# Design review: an antibody Fv against FliS

The target is the flagellar secretion chaperone FliS from Borreliaceae.

Target sequence: MIAKENIYKQTQINTSNPLSILIMLYDKAIQDLKVAKELIQDGNWQNGIKANEKIFHAQEIITELMSTLNFEQGGNISTNLLSIYSFLNKELENVLLKKEIHKIDNVIKQLQILNLAWKKLGKKENNITHNKLGINIVS

Starting Fv, with heavy (HC) and light (LC) chains each numbered sequentially: VH: QVQLVQSGAEVKKPGASVKVSCKAFGYSLTGYLIHWVRQAPGQGLEWVGWIDFDDGNTNYAQKFQGRVTMTRDTSISTAYMELSRLRSDDTAVYYCARSYFAFSAFRIWGQGTMVTVSS VL: DIQMTQSPSSVSASVGDRVTIACRASESIKLRLNWYQQRPGKAPQLLIYAAFMLQSGVPSRFSGSGSGTDFTLTINSLQPEDFATYYCQQNTNGIATFGGGTKLEIK

Modelled complex:
Amino acid sequence: MIAKENIYKQTQINTSNPLSILIMLYDKAIQDLKVAKELIQDGNWQNGIKANEKIFHAQEIITELMSTLNFEQGGNISTNLLSIYSFLNKELENVLLKKEIHKIDNVIKQLQILNLAWKKLGKKENNITHNKLGINIVS
Amino acid sequence: QVQLVQSGAEVKKPGASVKVSCKAFGYSLTGYLIHWVRQAPGQGLEWVGWIDFDDGNTNYAQKFQGRVTMTRDTSISTAYMELSRLRSDDTAVYYCARSYFAFSAFRIWGQGTMVTVSS
Amino acid sequence: DIQMTQSPSSVSASVGDRVTIACRASESIKLRLNWYQQRPGKAPQLLIYAAFMLQSGVPSRFSGSGSGTDFTLTINSLQPEDFATYYCQQNTNGIATFGGGTKLEIK
Repeated sequence: MIAKENIYKQTQINTSNPLSILIMLYDKAIQDLKVAKELIQDGNWQNGIKANEKIFHAQEIITELMSTLNFEQGGNISTNLLSIYSFLNKELENVLLKKEIHKIDNVIKQLQILNLAWKKLGKKENNITHNKLGINIVS
Repeated sequence: QVQLVQSGAEVKKPGASVKVSCKAFGYSLTGYLIHWVRQAPGQGLEWVGWIDFDDGNTNYAQKFQGRVTMTRDTSISTAYMELSRLRSDDTAVYYCARSYFAFSAFRIWGQGTMVTVSS
Repeated sequence: DIQMTQSPSSVSASVGDRVTIACRASESIKLRLNWYQQRPGKAPQLLIYAAFMLQSGVPSRFSGSGSGTDFTLTINSLQPEDFATYYCQQNTNGIATFGGGTKLEIK
């Protein structure tokens, strides 16, 4: 588990984000938000601070996802993903500022839907299919 | 909520060293990087380097390689920057700033520490 | 290192004006471009991240655009508190560089 986070940090420095790392980024963001949701529901002040930290971590991961989009090859798909990532980060901001906790569930669900789609592409094991979706995280 | 509080102003002579501290309040620095950025009077921002608060790994701007040392003390949530062999052109305000990834924005900044190098 | 070129170095403008500040990277940084505002005597503060995302609490009159090498910060309907120095910044590959800054002054 610690190895996954360390590999991610090193890979980001080298600017390489293959499909398996993309899936790990989604998994990490989803896990952070699930932990944040549990912490908020307990109502403890100390847990509220820890929950905010988890939400910040998820926002940073989503920011990385948007920062690596390839608009030259992706066309409408890259534009749509940018809009989705942008919306998800704004929703998480509303959780942080306005305590709209119900929005966490929607963010988790959207990330899960996208993550599942990426996992299905990985099982087909076709880099050409990956490029057809306009996702070139680093090639 | 999260604050980075830096040590007070310093006056040093050329050839000396200075060590500036940056202490986090409200949140742990675990999992974060601390960057150091300086600004000479009337000048722009200049990145000095970062330290990974978890493992102590550093990355310094080439200009400062060999003169800067960044350290941290995880028990008190404090990062340090030491600059040696000071020159008059090292006179600047030194800021610490926090980011999650090395390529992430600097979202939280310290108040700055004025370091004056004069004979 | 990736060089960041910011223009203009200073702008004179009045309250209510629209101002555009340009930032150019020496090579593609995709969307990894941040904008900071620095008021006199204060630390810089994050204004925009990922080229176009407004940081929490930043008014909607600020906007960012661009990708790759050419980026723009736009301020619509300037307010008195917007007179400050603005810096673009990239930190691709874990090496950060700032633009030279743009000082926005009241006319």

Every structure, gain, loss and neutral result described here is a computational estimate, not a measurement.

## 1. HC Y100R

With HC Y100R, predicted affinity decreases sharply from the starting design, which remains the current lead. This CDR-H3 tyrosine rests against target H57 and E60. Arginine could in principle pair with the glutamate, but the mutant has no reliable binding geometry, suggesting that charge cannot replace the ring.

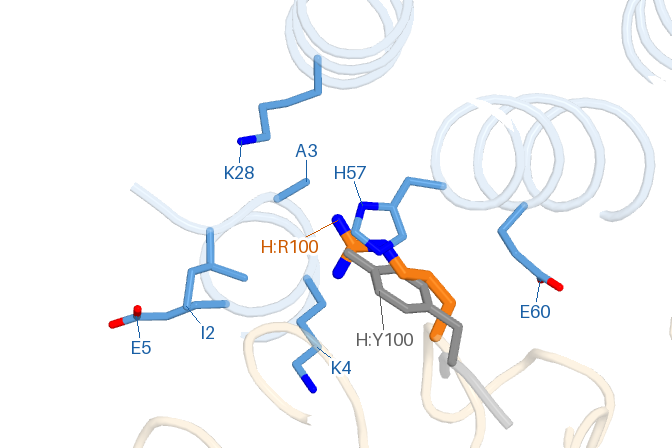
HC Y100R near target H57 and E60, with the old side chain gray, the new one orange and target residues blue. Only one of the repeated predictions is pictured each time, with dashes for its possible hydrogen bonds; some don't hold up in repeat predictions, and the text doesn't count them.

## 2. LC K30N

LC K30N comes out ahead in the prediction and becomes the current lead. The CDR-L1 lysine touches target T68, while the shorter, neutral asparagine also meets L69 in the adjoining loop.

The Fv shifts too: HC Y32, F101 and F103 gain contacts with target F56, E64 and Y8, respectively, while LC M53 leaves target K90. The benefit may come from this broader reseating.

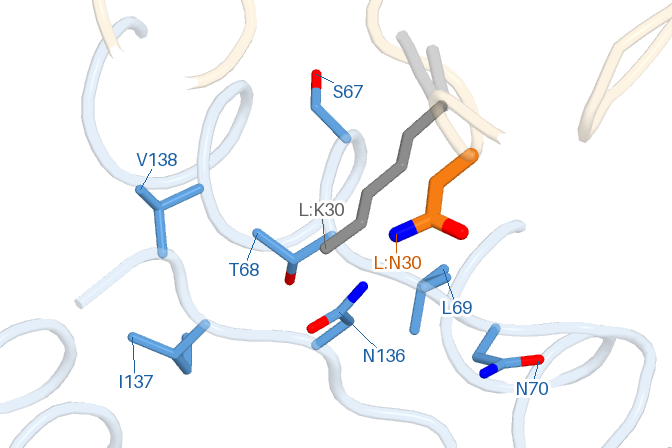
LC K30N beside target T68, L69 and N70.

## 3. HC F101E

HC F101E greatly underperforms the current lead in silico and is dropped. The CDR-H3 phenylalanine lies against target Y8, I61 and E64; with glutamate, the Fv cannot be placed with confidence. Losing hydrophobic packing and putting an acid beside target E64 are both plausible costs.

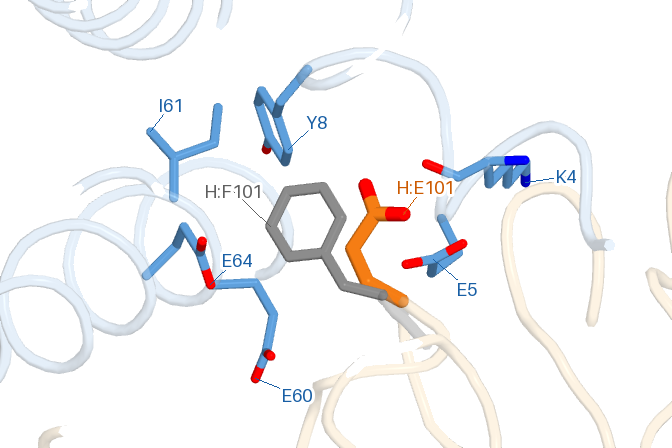
HC F101E with target Y8, E60, I61 and E64.

## 4. HC D54Y, HC S104D and LC S56G

Combining HC D54Y, HC S104D and LC S56G puts the mutant far behind in the prediction, so none is kept. In the current lead, HC D54 in CDR-H2 has no stable target contact, HC S104 in CDR-H3 hydrogen-bonds to target E60, and LC S56 in CDR-L2 bonds to target E93.

No dependable complex emerges. The new aspartate may repel target E60, and glycine lacks serine's hydroxyl, but the effects cannot be separated.

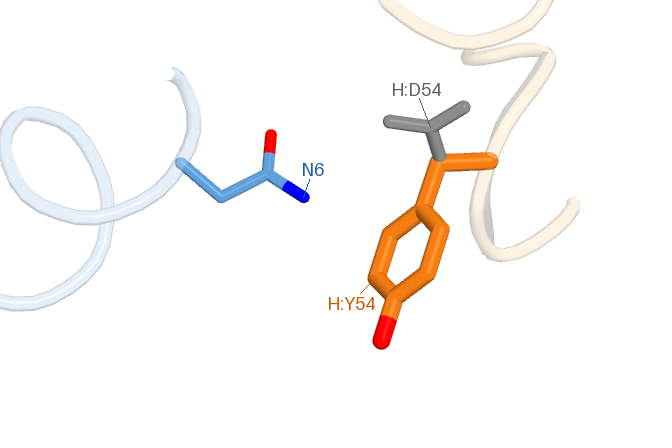
HC D54Y near target N6, with the mutant overlaid on the current lead.

## 5. HC F103S

Predicted affinity increases with HC F103S, which joins LC K30N in the current lead. The CDR-H3 ring contacts target Y8 and E64, whereas serine hydrogen-bonds to E64. A small polar partner appears to suit that carboxylate better, even though LC A50 loses contact with target M66.

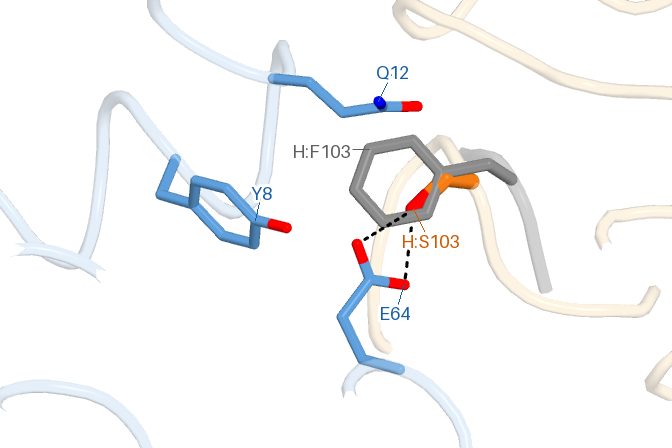
HC F103S among target Y8, Q12 and E64.

## 6. HC Y27W, LC L31F and LC R32N

The mutant carrying HC Y27W, LC L31F and LC R32N underperforms in silico and is set aside. In CDR-H1, HC 27 trades target I49 for E53. In CDR-L1, LC 31 keeps target F71 and L82 but loses M66.

LC R32 forms a salt bridge with target E64, hydrogen-bonds to Q12 and touches S67; asparagine retains none of this. That loss is a plausible contributor, despite a new bond from LC N30 to the target L69 backbone.

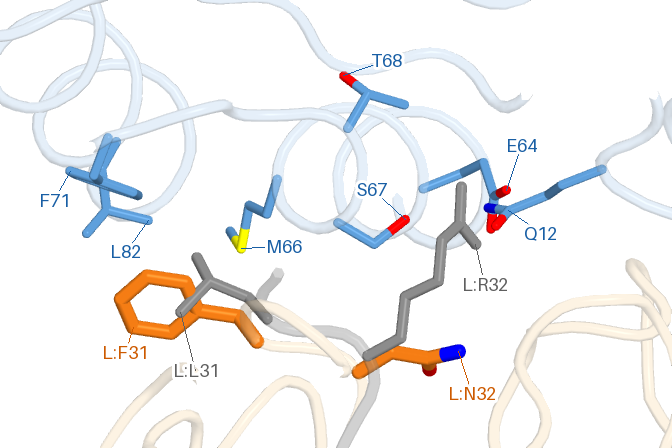
LC L31F and LC R32N with target Q12, E64, M66, F71 and L82.

## 7. HC F101E, HC S103V and LC N91L

Together, HC F101E, HC S103V and LC N91L decrease predicted affinity steeply, and the current lead stands. The mutant's placement is uncertain. It gives up the HC F101 ring that meets target Y8, K9, E60, I61 and E64, along with the HC S103 hydroxyl beside E64. LC N91 in CDR-L3 has no consistent contact to lose. HC F101E is damaging alone in mutant 3 and may suffice to explain this result.

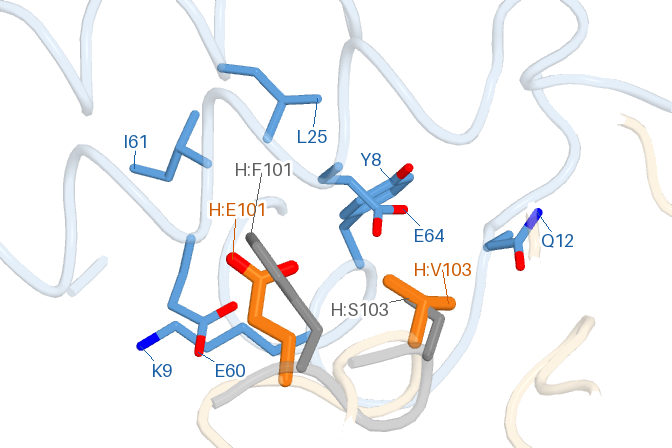
HC F101E and HC S103V overlaid on the current lead, near target Y8, I61 and E64.

## 8. HC F101R, LC Y49W and LC M53P

HC F101R with LC Y49W and LC M53P comes out far behind in the prediction and is not carried forward. Beyond the HC F101 patch, these mutations affect framework LC Y49, against target T63, and CDR-L2 residue LC M53, against target M66 and S86.

There is no trustworthy model of the new contacts. Removing the HC F101 ring is again suspect, though tryptophan's bulk or proline's backbone constraint could contribute.

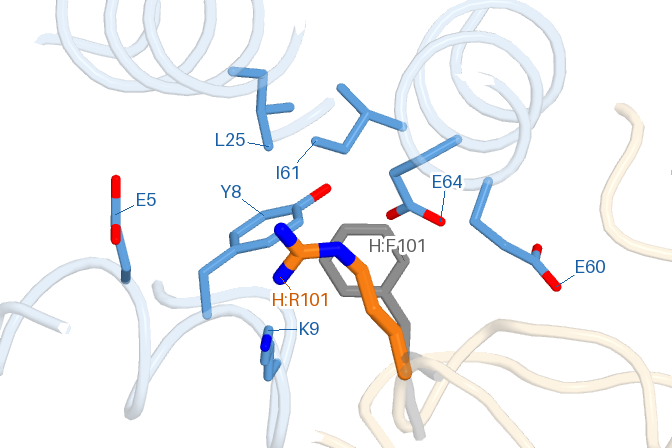
HC F101R superimposed on the current lead, near target Y8, K9, I61 and E64.

## 9. HC T30S

HC T30S leaves predicted affinity essentially unchanged, and the current lead keeps threonine. Neither residue at this CDR-H1 position steadily contacts the target, which probably explains why the methyl group matters little.

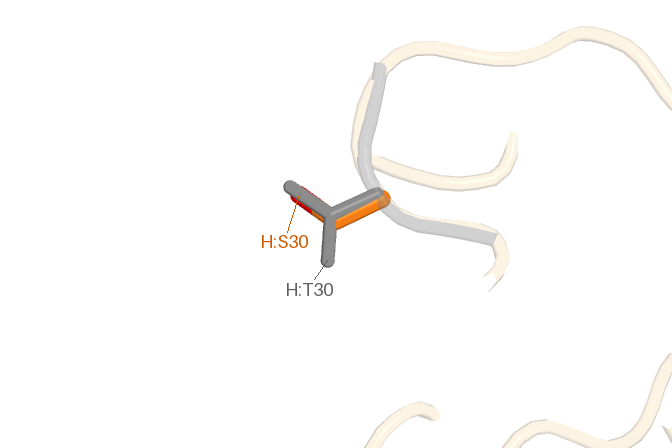
HC T30S, with no target residue close enough to draw.

## 10. HC F53I, HC A105P and LC L31Y

The combination of HC F53I, HC A105P and LC L31Y outperforms in silico and becomes the current lead. HC 53 in CDR-H2 has no lasting target contact before or after. In CDR-H3, HC P105 reaches target T63, where alanine has no steady partner, and may stiffen the loop.

LC Y31 keeps target L82, exchanges M66 and F71 for S67 and L69, and forms a backbone-to-backbone hydrogen bond with S67. LC N30 adds target N70, and LC A50 regains target M66. A closer fit along this stretch may explain the gain, but no single mutation can be credited.

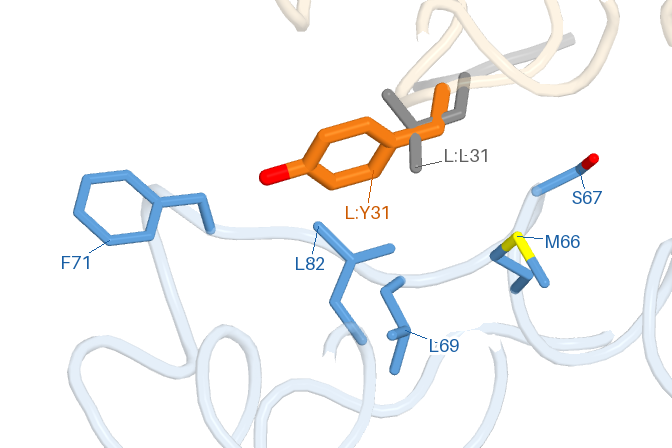
LC L31Y with target M66, S67, L69, F71 and L82.

## 11. HC S99G, HC Y100R and LC Y31I

A large decrease in predicted affinity follows HC S99G, HC Y100R and LC Y31I, so all are discarded. HC 99 in CDR-H3 has no stable contact either way. At HC 100, arginine replaces a hydrogen bond to target E5 with a salt bridge and keeps E60, but loses H57 and brings positive charge near K9. LC I31 touches target S67 and F71, losing L69, L82 and the backbone bond.

HC Y32 also releases target E53, F56 and H57. New contacts, including a salt bridge between HC D52 and target K9, apparently cannot compensate.

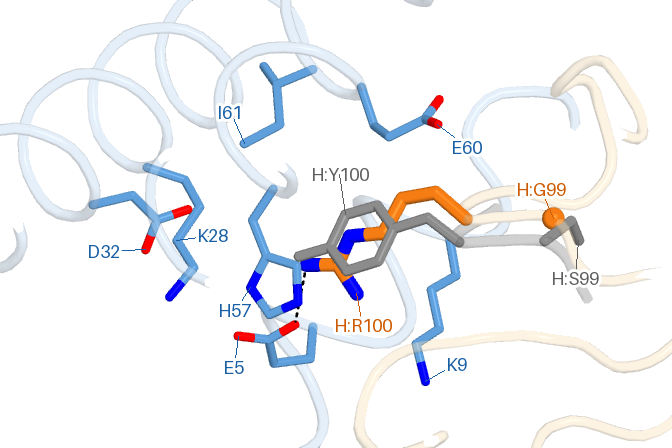
HC Y100R and HC S99G near target E5, K9, H57 and E60.

## 12. LC F52I

LC F52I comes out about level in the prediction, and phenylalanine stays. Isoleucine at this CDR-L2 position retains target M66 and L82 but loses S86. Covering the hydrophobic pair seems to matter more than having a ring.

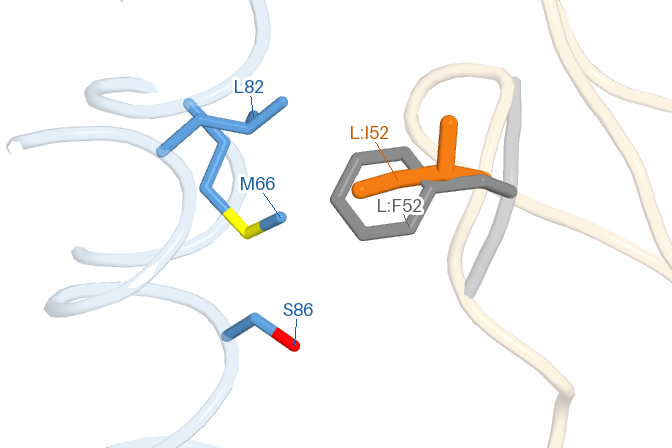
LC F52I beside target M66, L82 and S86.

## 13. HC D52I

Predicted affinity decreases with HC D52I, which is not adopted. The CDR-H2 aspartate touches and hydrogen-bonds to target Q10; isoleucine contacts K9 and Q10 without that bond. Although the HC Y100 backbone gains a bond to target K9, the Q10 amide appears to prefer a polar partner.

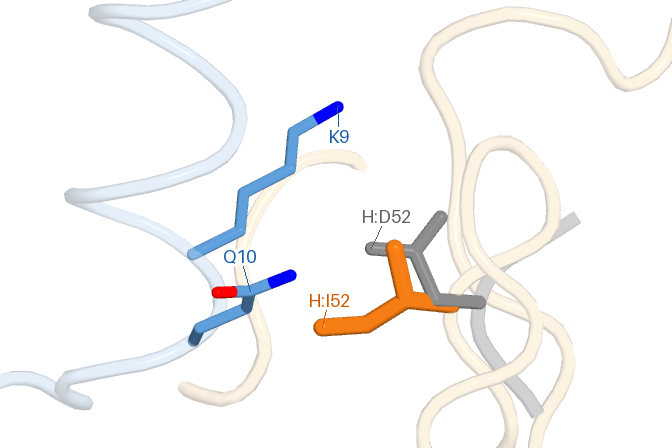
HC D52I next to target K9 and Q10.

## 14. HC D52S, HC F101A and HC R107G

With HC D52S, HC F101A and HC R107G, the mutant underperforms heavily in silico, leaving the current lead in place. HC S52 preserves the bond to target Q10. HC A101 keeps target K9 but loses Y8, I61 and E64. Glycine at HC 107 in CDR-H3 forfeits the salt bridge to target E60 and the packing against F56 and E60.

The Fv shifts, and HC Y32 leaves target E53, F56 and H57 for E60. The truncated CDR-H3 side chains are the likeliest causes, in unknown proportion.

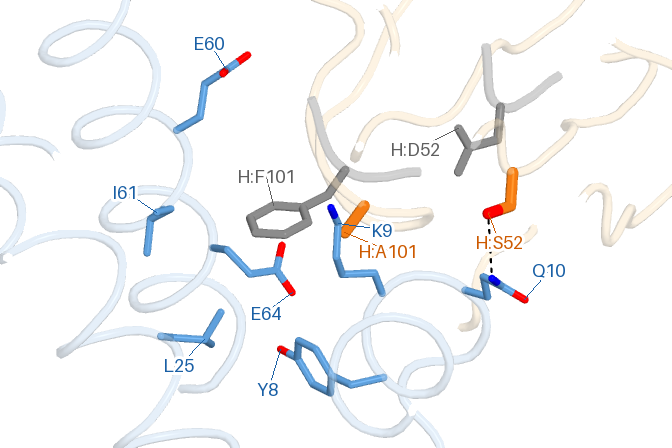
HC F101A and HC D52S with target Y8, K9, Q10, I61 and E64.

## Final design and interface preferences

The best design is mutant 10, carrying HC F53I, HC F103S, HC A105P, LC K30N and LC L31Y. It comes out far ahead of the start in the prediction, with a confidently modelled interface.

Final sequence: VH: QVQLVQSGAEVKKPGASVKVSCKAFGYSLTGYLIHWVRQAPGQGLEWVGWIDIDDGNTNYAQKFQGRVTMTRDTSISTAYMELSRLRSDDTAVYYCARSYFASSPFRIWGQGTMVTVSS VL: DIQMTQSPSSVSASVGDRVTIACRASESINYRLNWYQQRPGKAPQLLIYAAFMLQSGVPSRFSGSGSGTDFTLTINSLQPEDFATYYCQQNTNGIATFGGGTKLEIK

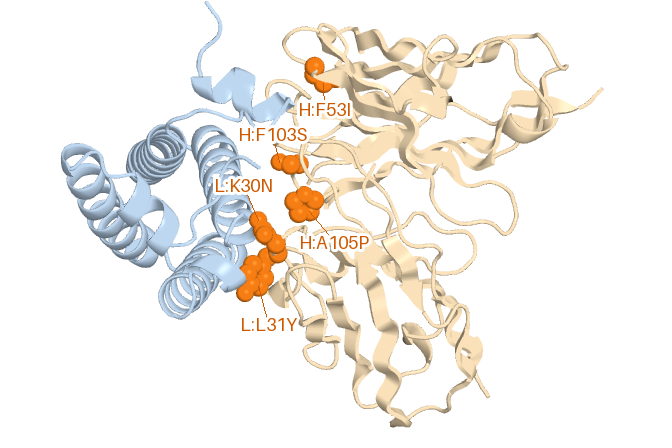
The final complex, with FliS pale blue, the Fv pale orange and side chains that differ from the start as orange spheres.

The predictions favor an aromatic CDR-H3 core, with HC Y100 against target H57 and E60 and HC F101 against target Y8 and I61. Around it, single mutations support polar side chains: HC S103 at target E64, HC D52 at target Q10 and LC N30 at the target loop around L69.

The modelled interface also pairs HC R107 with target E60, LC R32 with target E64, and HC Y32 with target E53 and H57. These, like HC P105 and LC Y31, look worth keeping, though none is tested alone. Over target M66 and L82, LC 52 accepts either hydrophobic residue tried.

The predictions argue against charged replacements for the HC 100 and 101 rings, a nonpolar residue at HC 52, and combinations that remove the arginines facing the target's glutamates.